Side-chain requirements of a minibinder against Capnocytophaga SlyB

The binder covers a largely helical surface of the SlyB protein from Capnocytophaga. Alanines, a phenylalanine and a methionine give this surface a nonpolar character, while serines, amides and charged side chains lie among and around them.

The target sequence is: MKKVLLLSISVLLLGACGGGKSPEMKRLENEQKALSLNTELNSLQMELAKEQANNELLKQQAAEINDKANNRASAFSSAGSASASASEAKRAQREMRKAEKTNKELASSDKKIQKLQKEISKVQEKIAKTGVKVEFSSEK

The starting design, a minibinder of 71 residues, is: SFSDSELEKIINLAKALAKRAKSLLAIKNKSKVIKALKALERVLKQISDNPNAKEVIKELEKEIKKIKKEL

Computed backbone of the complex, before any changes:
Amino acid sequence: MKKVLLLSISVLLLGACGGGKSPEMKRLENEQKALSLNTELNSLQMELAKEQANNELLKQQAAEINDKANNRASAFSSAGSASASASEAKRAQREMRKAEKTNKELASSDKKIQKLQKEISKVQEKIAKTGVKVEFSSEK
Amino acid sequence: SFSDSELEKIINLAKALAKRAKSLLAIKNKSKVIKALKALERVLKQISDNPNAKEVIKELEKEIKKIKKEL
Repeated sequence: MKKVLLLSISVLLLGACGGGKSPEMKRLENEQKALSLNTELNSLQMELAKEQANNELLKQQAAEINDKANNRASAFSSAGSASASASEAKRAQREMRKAEKTNKELASSDKKIQKLQKEISKVQEKIAKTGVKVEFSSEK
Repeated sequence: SFSDSELEKIINLAKALAKRAKSLLAIKNKSKVIKALKALERVLKQISDNPNAKEVIKELEKEIKKIKKEL
């Protein structure tokens, strides 16, 4: 797998005269556009990988916190007296609030991943529309 | 039977369990949604004979049904 995709753009002609766009100038503009879009794509892919790592950490935290909250809720349903039940209810609510915070963070991370994947797809489509093929890039 | 203060705390627990089931559904944890709903049903059974809880039990039973449909 190639680590770096390079588009070599010789720009000695960027100051060239001419009022209209020649086919050569359009080709150069498309290559510059594809390079810019590829840079944006790489940035989005890095952000996605970072959020996927964060998401995995949140999944592990959510599993632990939700297990503790479930155990507390089950302990309440075993309680015998009305007074003990009321006291246990308050403690269970506190632990469930902690679990809710983590669940909200995980759900937000899931949505961010979905958004990043959609943005990546849009940028990939824009790159395809430039007509520039990445197979023409030279290796480092 | 429960005093008014004790009943309020148990009703609040039942509402918190419903909210918990929804948050677990949001992260797609079906097994823990089922466990939260079972705990909610047990809590509602403990207060089922109390006329002051009748309306909240009806609301929460509707909520349970809706959550089960989304599983």

All structures and outcomes here are computed rather than measured, with binding inferred from the modelled interfaces. Each mutant carries one swap and is compared with the incumbent, the best design up to that point.

(1) With E6F, predicted binding goes down sharply. In the starting design, Glu6 of the binder's first helix rests against target Ala82 and Ala86, whereas the mutant cannot be placed reliably on the target. A rigid aromatic ring may be hard to accommodate here in this design, although no dependable contacts are available to confirm it.

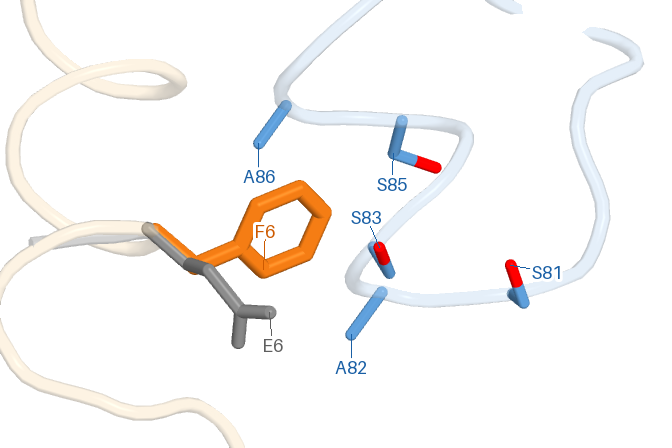
The E6F swap is overlaid on the earlier pose near target Ala82, Ser83 and Ala86, with the old side chain gray, the new one orange and target residues blue. Each close-up shows one of several predicted models, with close polar atoms joined by dashes; some don't hold up in repeat predictions, and the text doesn't count them.

(2) L17E yields a much looser binder in the prediction. Binder Leu17, in the first helix, lies against target Met96, and with glutamate there the complex has no well-defined arrangement. The likely cause is that a carboxylate gives up a hydrophobic contact and must shed water beside a methionine that cannot compensate its charge.

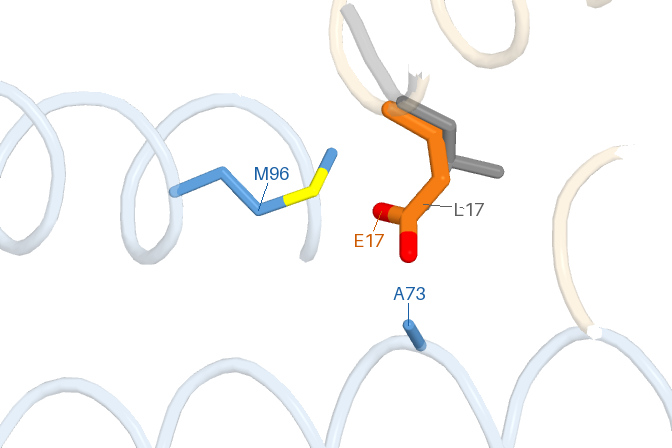
L17E is overlaid on the earlier pose beside target Ala73 and Met96.

(3) The L24Q mutant seems, as modelled, to bind less strongly than the incumbent. Leu24, late in the binder's first helix, touches target Asn66. Glutamine could in principle hydrogen-bond to that amide, but no trustworthy binding mode emerges, which suggests that a flexible polar chain is a poor substitute for the leucine's packing.

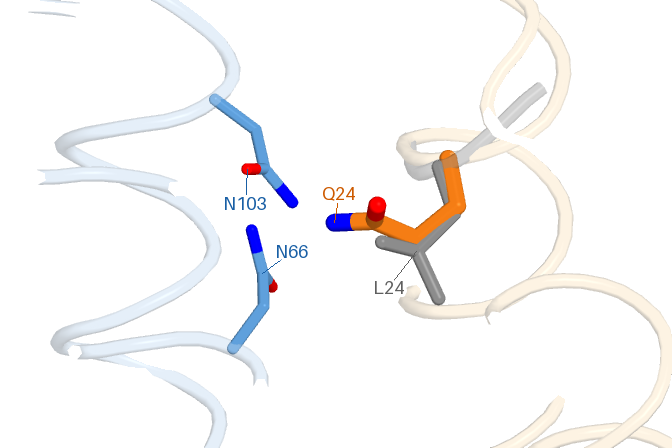
L24Q is superimposed on the earlier pose with target Asn66 and Asn103.

(4) Where S23D is made, computed affinity is preserved, and the incumbent is retained. Binder Ser23, in the first helix, hydrogen-bonds to target Asn103; aspartate loses this bond and sits near the like charge of target Glu100. Some neighbouring packing also disappears, but binder Lys9 and Leu13 reach target Gln93, and binder Arg42 bonds to the backbone of target Ser74. These gains may offset the local cost.

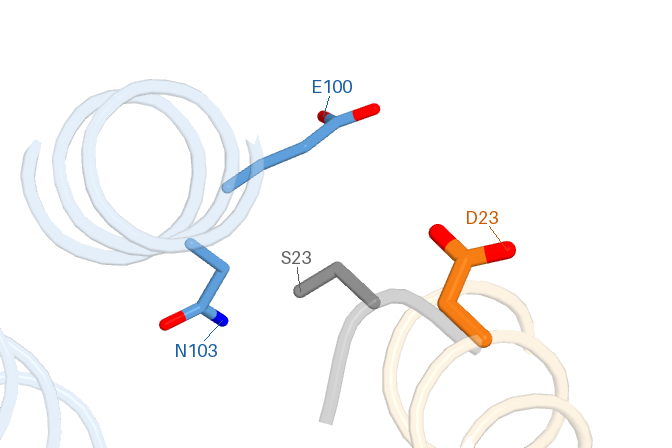
S23D is shown with target Glu100 and Asn103.

(5) Under L13R, modelled binding falls steeply. Leu13 of the binder's first helix nestles against target Phe76 and Ala89, and the arginine mutant finds no settled position. A long, charged side chain is presumably ill suited to a patch formed by an aromatic ring and a methyl group.

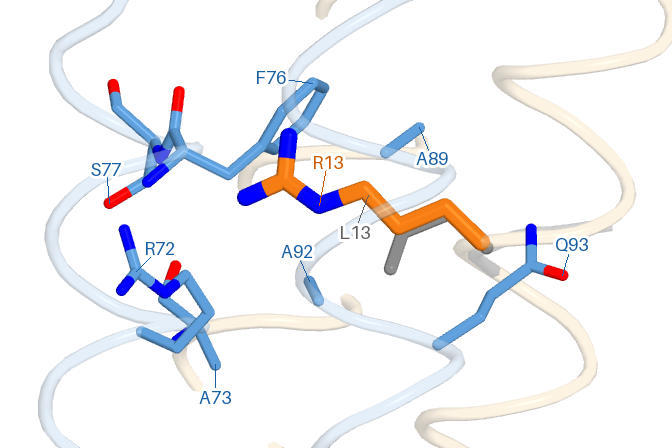
L13R is overlaid on the earlier pose among target Phe76, Ala89, Ala92 and Gln93.

(6) L24H yields a binder predicted to be equivalent to the incumbent, and is not adopted. Where binder Leu24 leans on target Asn66, histidine only grazes Asn66 and Asn103. Among other shifts, binder Ser23 loses its bond to target Asn103, while binder Glu6 and Arg42 gain bonds to the target backbone. Leucine thus appears replaceable, though the contacts do not explain why histidine fares better than glutamine.

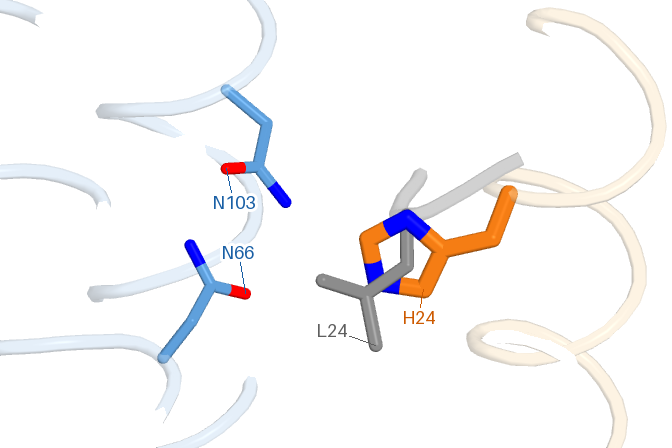
L24H is shown beside target Asn66 and Asn103.

(7) The E6W mutant appears in the prediction to bind less strongly than the incumbent. Binder Glu6 lies against target Ala82 and Ala86, but with tryptophan the placement of the binder becomes uncertain. Together with E6F, this suggests that the starting design accommodates aromatic residues poorly here. Size alone is an insufficient explanation, since the larger ring does less harm.

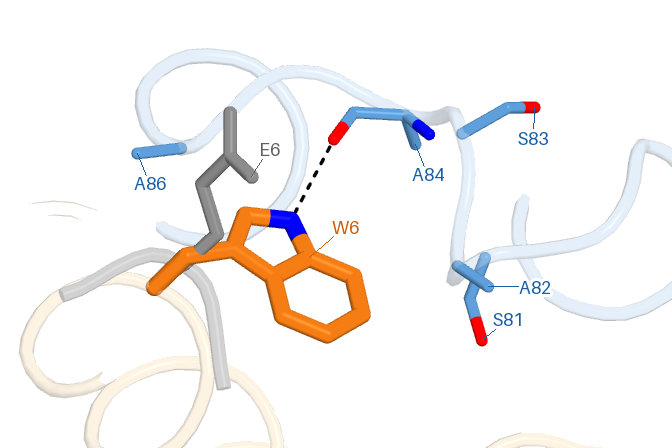
E6W is shown near target Ala82, Ser83, Ala84 and Ala86.

(8) Where V43Y is made, expected affinity drops a long way. Val43, in the binder's second helix, meets the ring of target Phe76, and the tyrosine mutant gives no credible complex. A compact aliphatic group probably fits a space that cannot take a phenol ring.

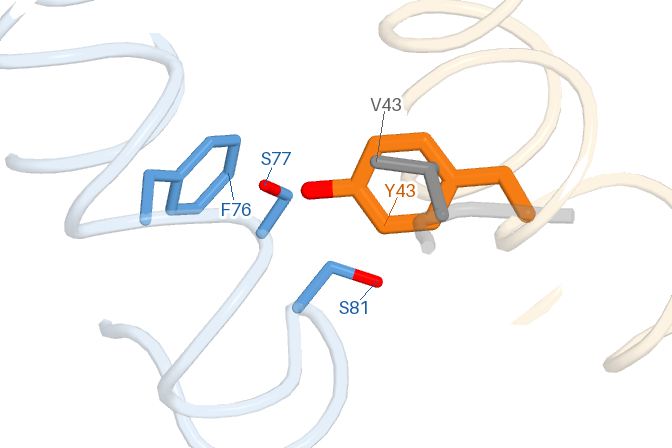
V43Y is drawn with target Phe76, Ser77 and Ser81.

(9) With R20E, predicted binding goes down greatly. Arg20 of the binder's first helix hydrogen-bonds to the backbone and side chain of target Asn66 and to Asn70, while lying against Asn66, Ala69 and Met96. The mutant has no dependable pose. Glutamate is shorter and cannot donate hydrogen bonds as the guanidinium group does, so it is unlikely to sustain this network.

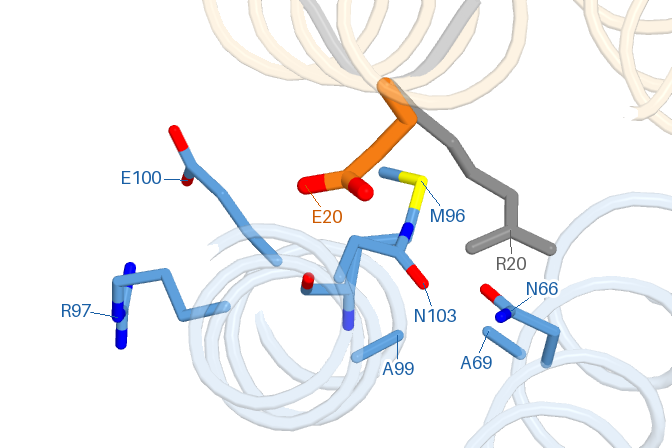
R20E is superimposed on the earlier pose near target Asn66, Ala69, Met96 and Glu100.

(10) L13D yields a far looser binder by computation. The fit of binder Leu13 against target Phe76 and Ala89 again gives way to an unresolved complex. Since a long positive and a short negative side chain both fare badly, the simplest inference is that the site needs hydrophobic contact.

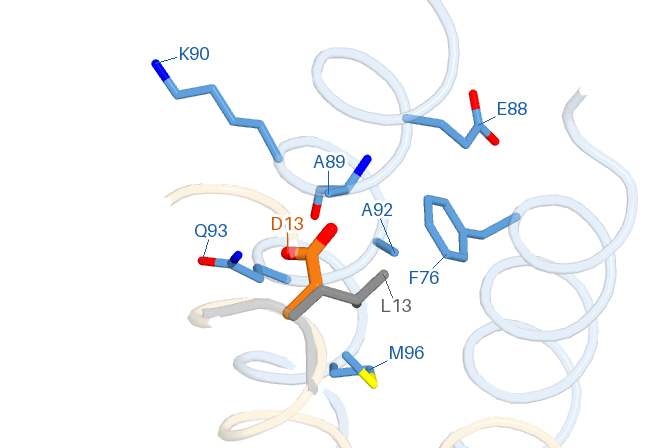
L13D is overlaid on the earlier pose with target Phe76, Ala89, Ala92 and Gln93.

(11) The E6D mutant seems, as modelled, to bind more strongly than the starting design, and becomes the incumbent. Binder Asp6 gives up the glutamate's contact with target Ala82 and Ala86 and has no persistent partner. Elsewhere, binder Ile10 moves from target Phe76 to Ala82, binder Arg20 and Ser23 gain packing with target Asn70 and Glu100 respectively, and binder Lys19 loses its salt bridge to Glu100. The benefit may come from this resettling of the helix, as the aspartate's own contacts do not account for it.

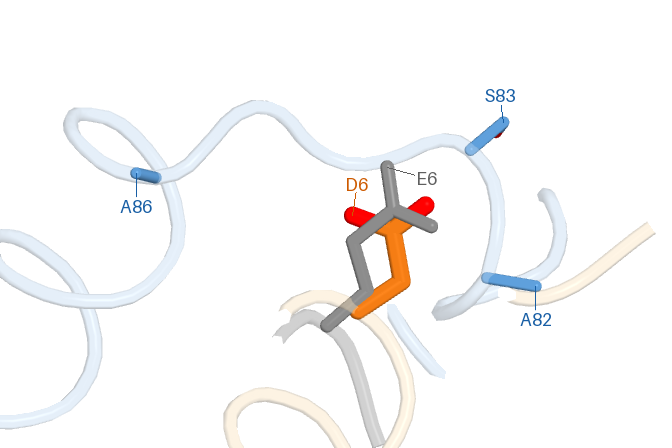
E6D is shown with target Ala82, Ser83 and Ala86.

(12) Where A26E is made, computed affinity slips. Ala26, late in the binder's first helix, only brushes target Ala107, and glutamate makes similarly faint contact with Lys104 and Ala107, without a salt bridge. Binder Lys19 regains contact with target Glu100, but binder Ile10, Arg20 and Lys32 each lose some packing. An opposite charge nearby is apparently not enough to reward the swap.

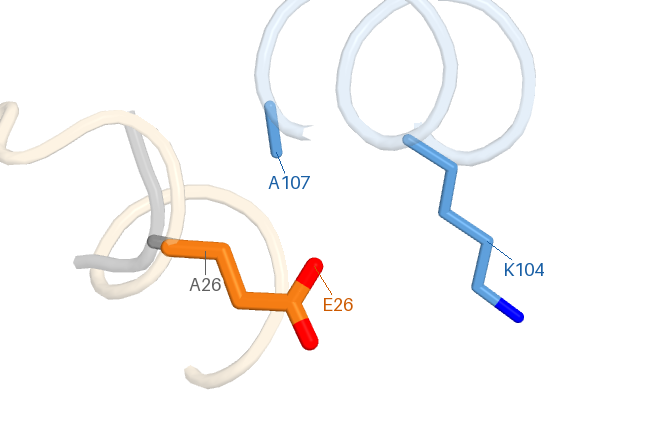
A26E is drawn beside target Lys104 and Ala107.

(13) With S23M, modelled binding goes down sharply. In the incumbent, binder Ser23 sits against target Glu100 and Asn103 and hydrogen-bonds to the latter; the methionine mutant cannot be positioned with confidence. Aspartate lost that bond at no net cost in the starting design, so the bulk of methionine is the more plausible difficulty.

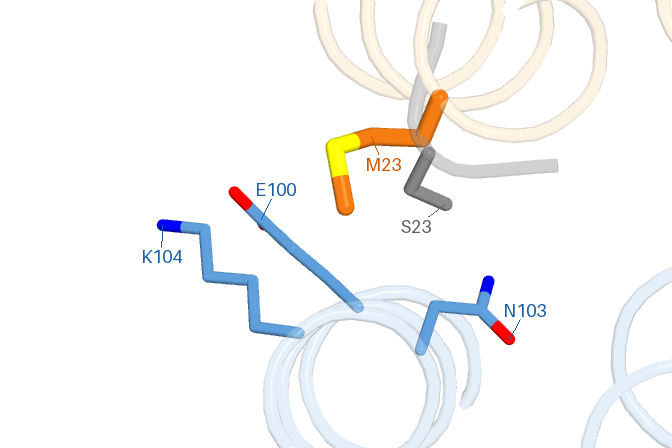
S23M is shown among target Glu100, Asn103 and Lys104.

(14) K9Q yields a binder predicted to be looser. Lys9, in the incumbent's first helix, hydrogen-bonds to the backbone of target Ala84. Glutamine instead lies against target Lys90, and binder Gln46 gains a bond to the backbone of target Ser77. These neutral contacts seem not to repay what the binder's lysine provided.

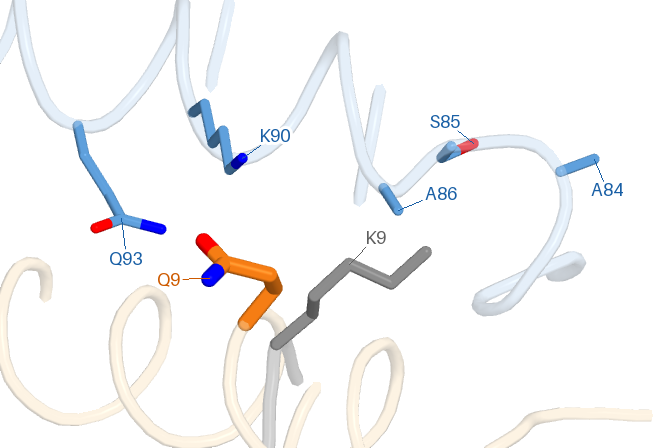
K9Q is shown near target Ala84, Ala86 and Lys90.

(15) The K9D mutant appears in the prediction to bind far more strongly than the incumbent, and the swap is carried forward with E6D. Binder Asp9 also gives up the bond to target Ala84, but it rests on Ala86 and Lys90 and forms a salt bridge with that lysine. Binder Asp6, Leu13 and Ala16 gain contact with target Ala86, Ala92 and Gln93 respectively, while binder Ile10, Arg20 and Lys32 lose some packing. Because glutamine reaches the same lysine without benefit, the negative charge is probably decisive.

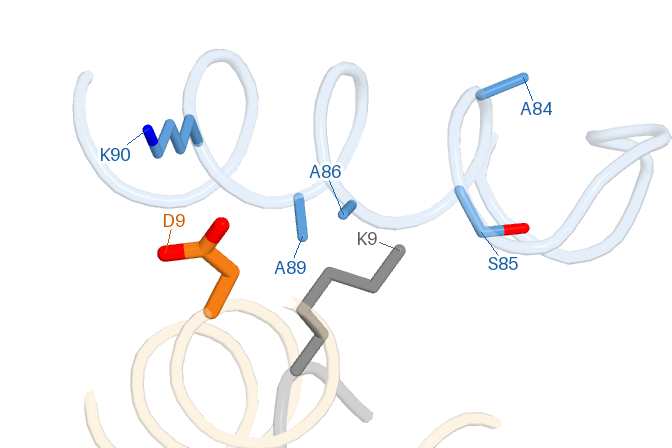
K9D is drawn with target Ala84, Ala86, Ala89 and Lys90.

(16) Where R42A is made, expected affinity is preserved, and the incumbent stands. Arg42 of the binder's second helix hydrogen-bonds to the backbone of target Ala73, whereas alanine scarcely reaches target Ser77. Binder Asp6 also parts from target Ala86. Neither lost contact appears to contribute much, in contrast to the network around binder Arg20.

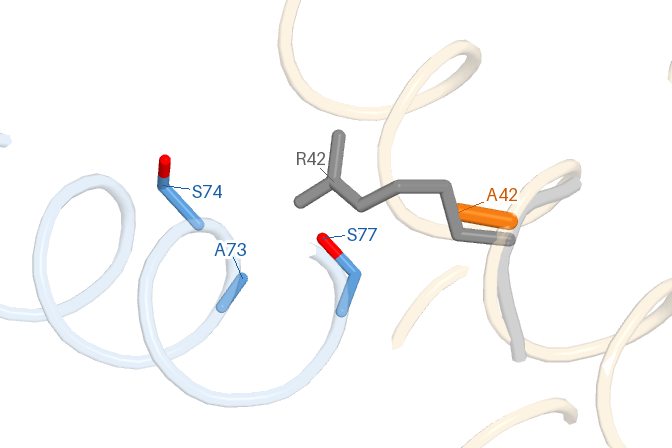
R42A is shown beside target Ala73, Ser74 and Ser77.

(17) With I27V, predicted binding falls heavily. Ile27, near the end of the binder's first helix, fits against target Asn103, Leu106 and Ala107, and the valine mutant has no reliable binding mode. Valine is likewise nonpolar and branched but one carbon smaller, which suggests that this patch needs the full reach of isoleucine.

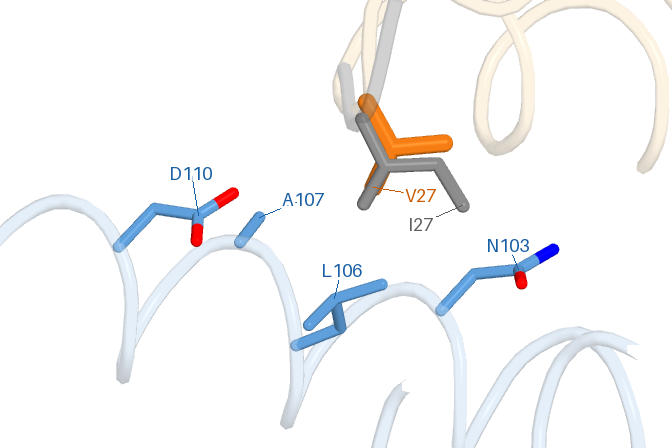
I27V is shown among target Asn103, Leu106, Ala107 and Asp110.

(18) N12G yields a binder computed to match the incumbent, and is not kept. Asn12 of the binder's first helix only skims target Gln93, as does glycine, and the other contacts are unchanged. The position seems peripheral, and even the tendency of glycine to weaken helices carries no evident penalty.

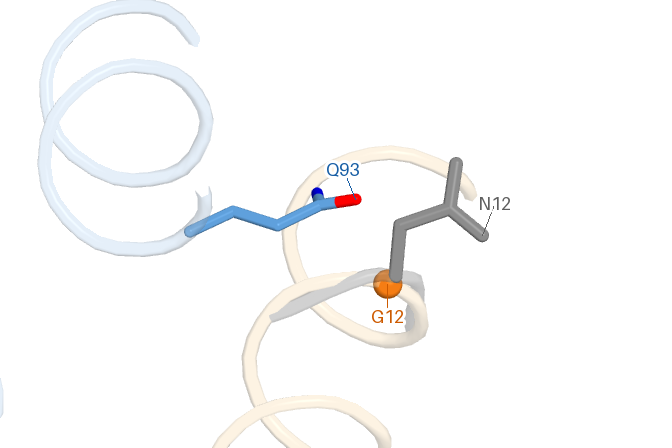
N12G is drawn next to target Gln93.

(19) The D6W mutant seems, as modelled, to bind about as strongly as the incumbent, which remains in place. Binder Asp6 touches target Ala86, while tryptophan lies along Ala84 and Ser85 and hydrogen-bonds to the Ala84 backbone. Tryptophan here was harmful in the starting design, and the two tryptophan mutants differ only at binder position 9. Asp9 may therefore secure this end of the helix well enough for the ring to be accommodated.

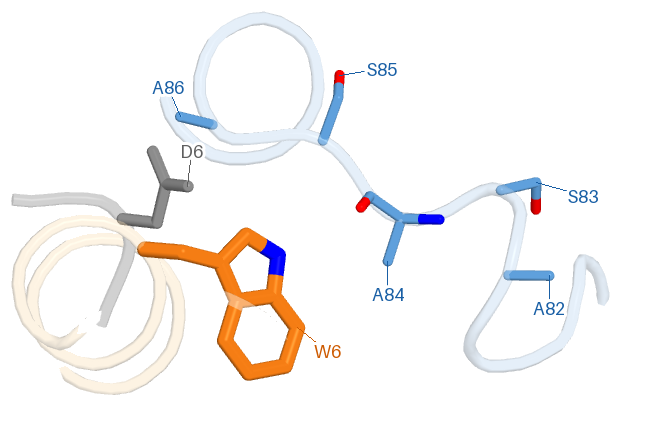
D6W is shown with target Ala84, Ser85 and Ala86.

The best design overall carries E6D and K9D. It has a confidently modelled interface and is predicted to bind far more strongly than the starting design.

Its sequence is: SFSDSDLEDIINLAKALAKRAKSLLAIKNKSKVIKALKALERVLKQISDNPNAKEVIKELEKEIKKIKKEL

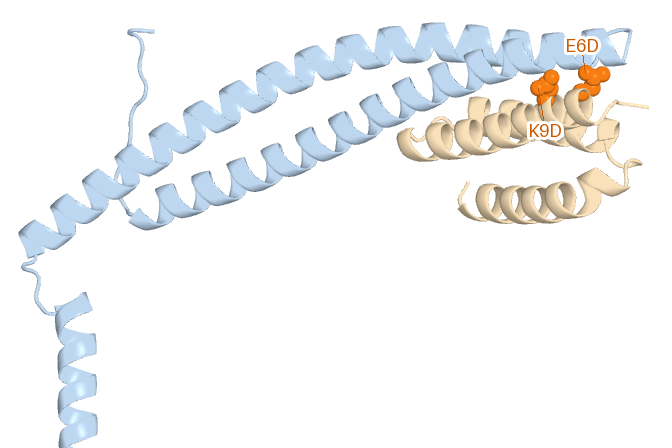
The whole final complex is shown with the target pale blue, the binder pale orange and the side chains from E6D and K9D as orange spheres.

The predictions favor a binder whose first helix carries most of the interface. They call for nonpolar side chains at binder Leu13, against target Phe76 and Ala89, and at binder Leu17, against target Met96. Binder Ile27 supplies the reach to meet target Asn103, Leu106 and Ala107, while compact Val43 on the second helix also covers target Phe76. The favored polar groups are a long hydrogen-bond donor, binder Arg20, facing target Asn66 and Asn70, and a carboxylate, binder Asp9, paired with target Lys90.

On the binder, the predictions disfavor charge at position 13, glutamate at 17, 20 or 26, glutamine at 9 or 24, bulk at 23 or 43, and a shorter side chain at 27. Positions 12 and 42 tolerate truncation, 23 accepts aspartate and 24 accepts histidine. At position 6 they prefer aspartate to glutamate, and tolerate tryptophan only in the design that also carries Asp9.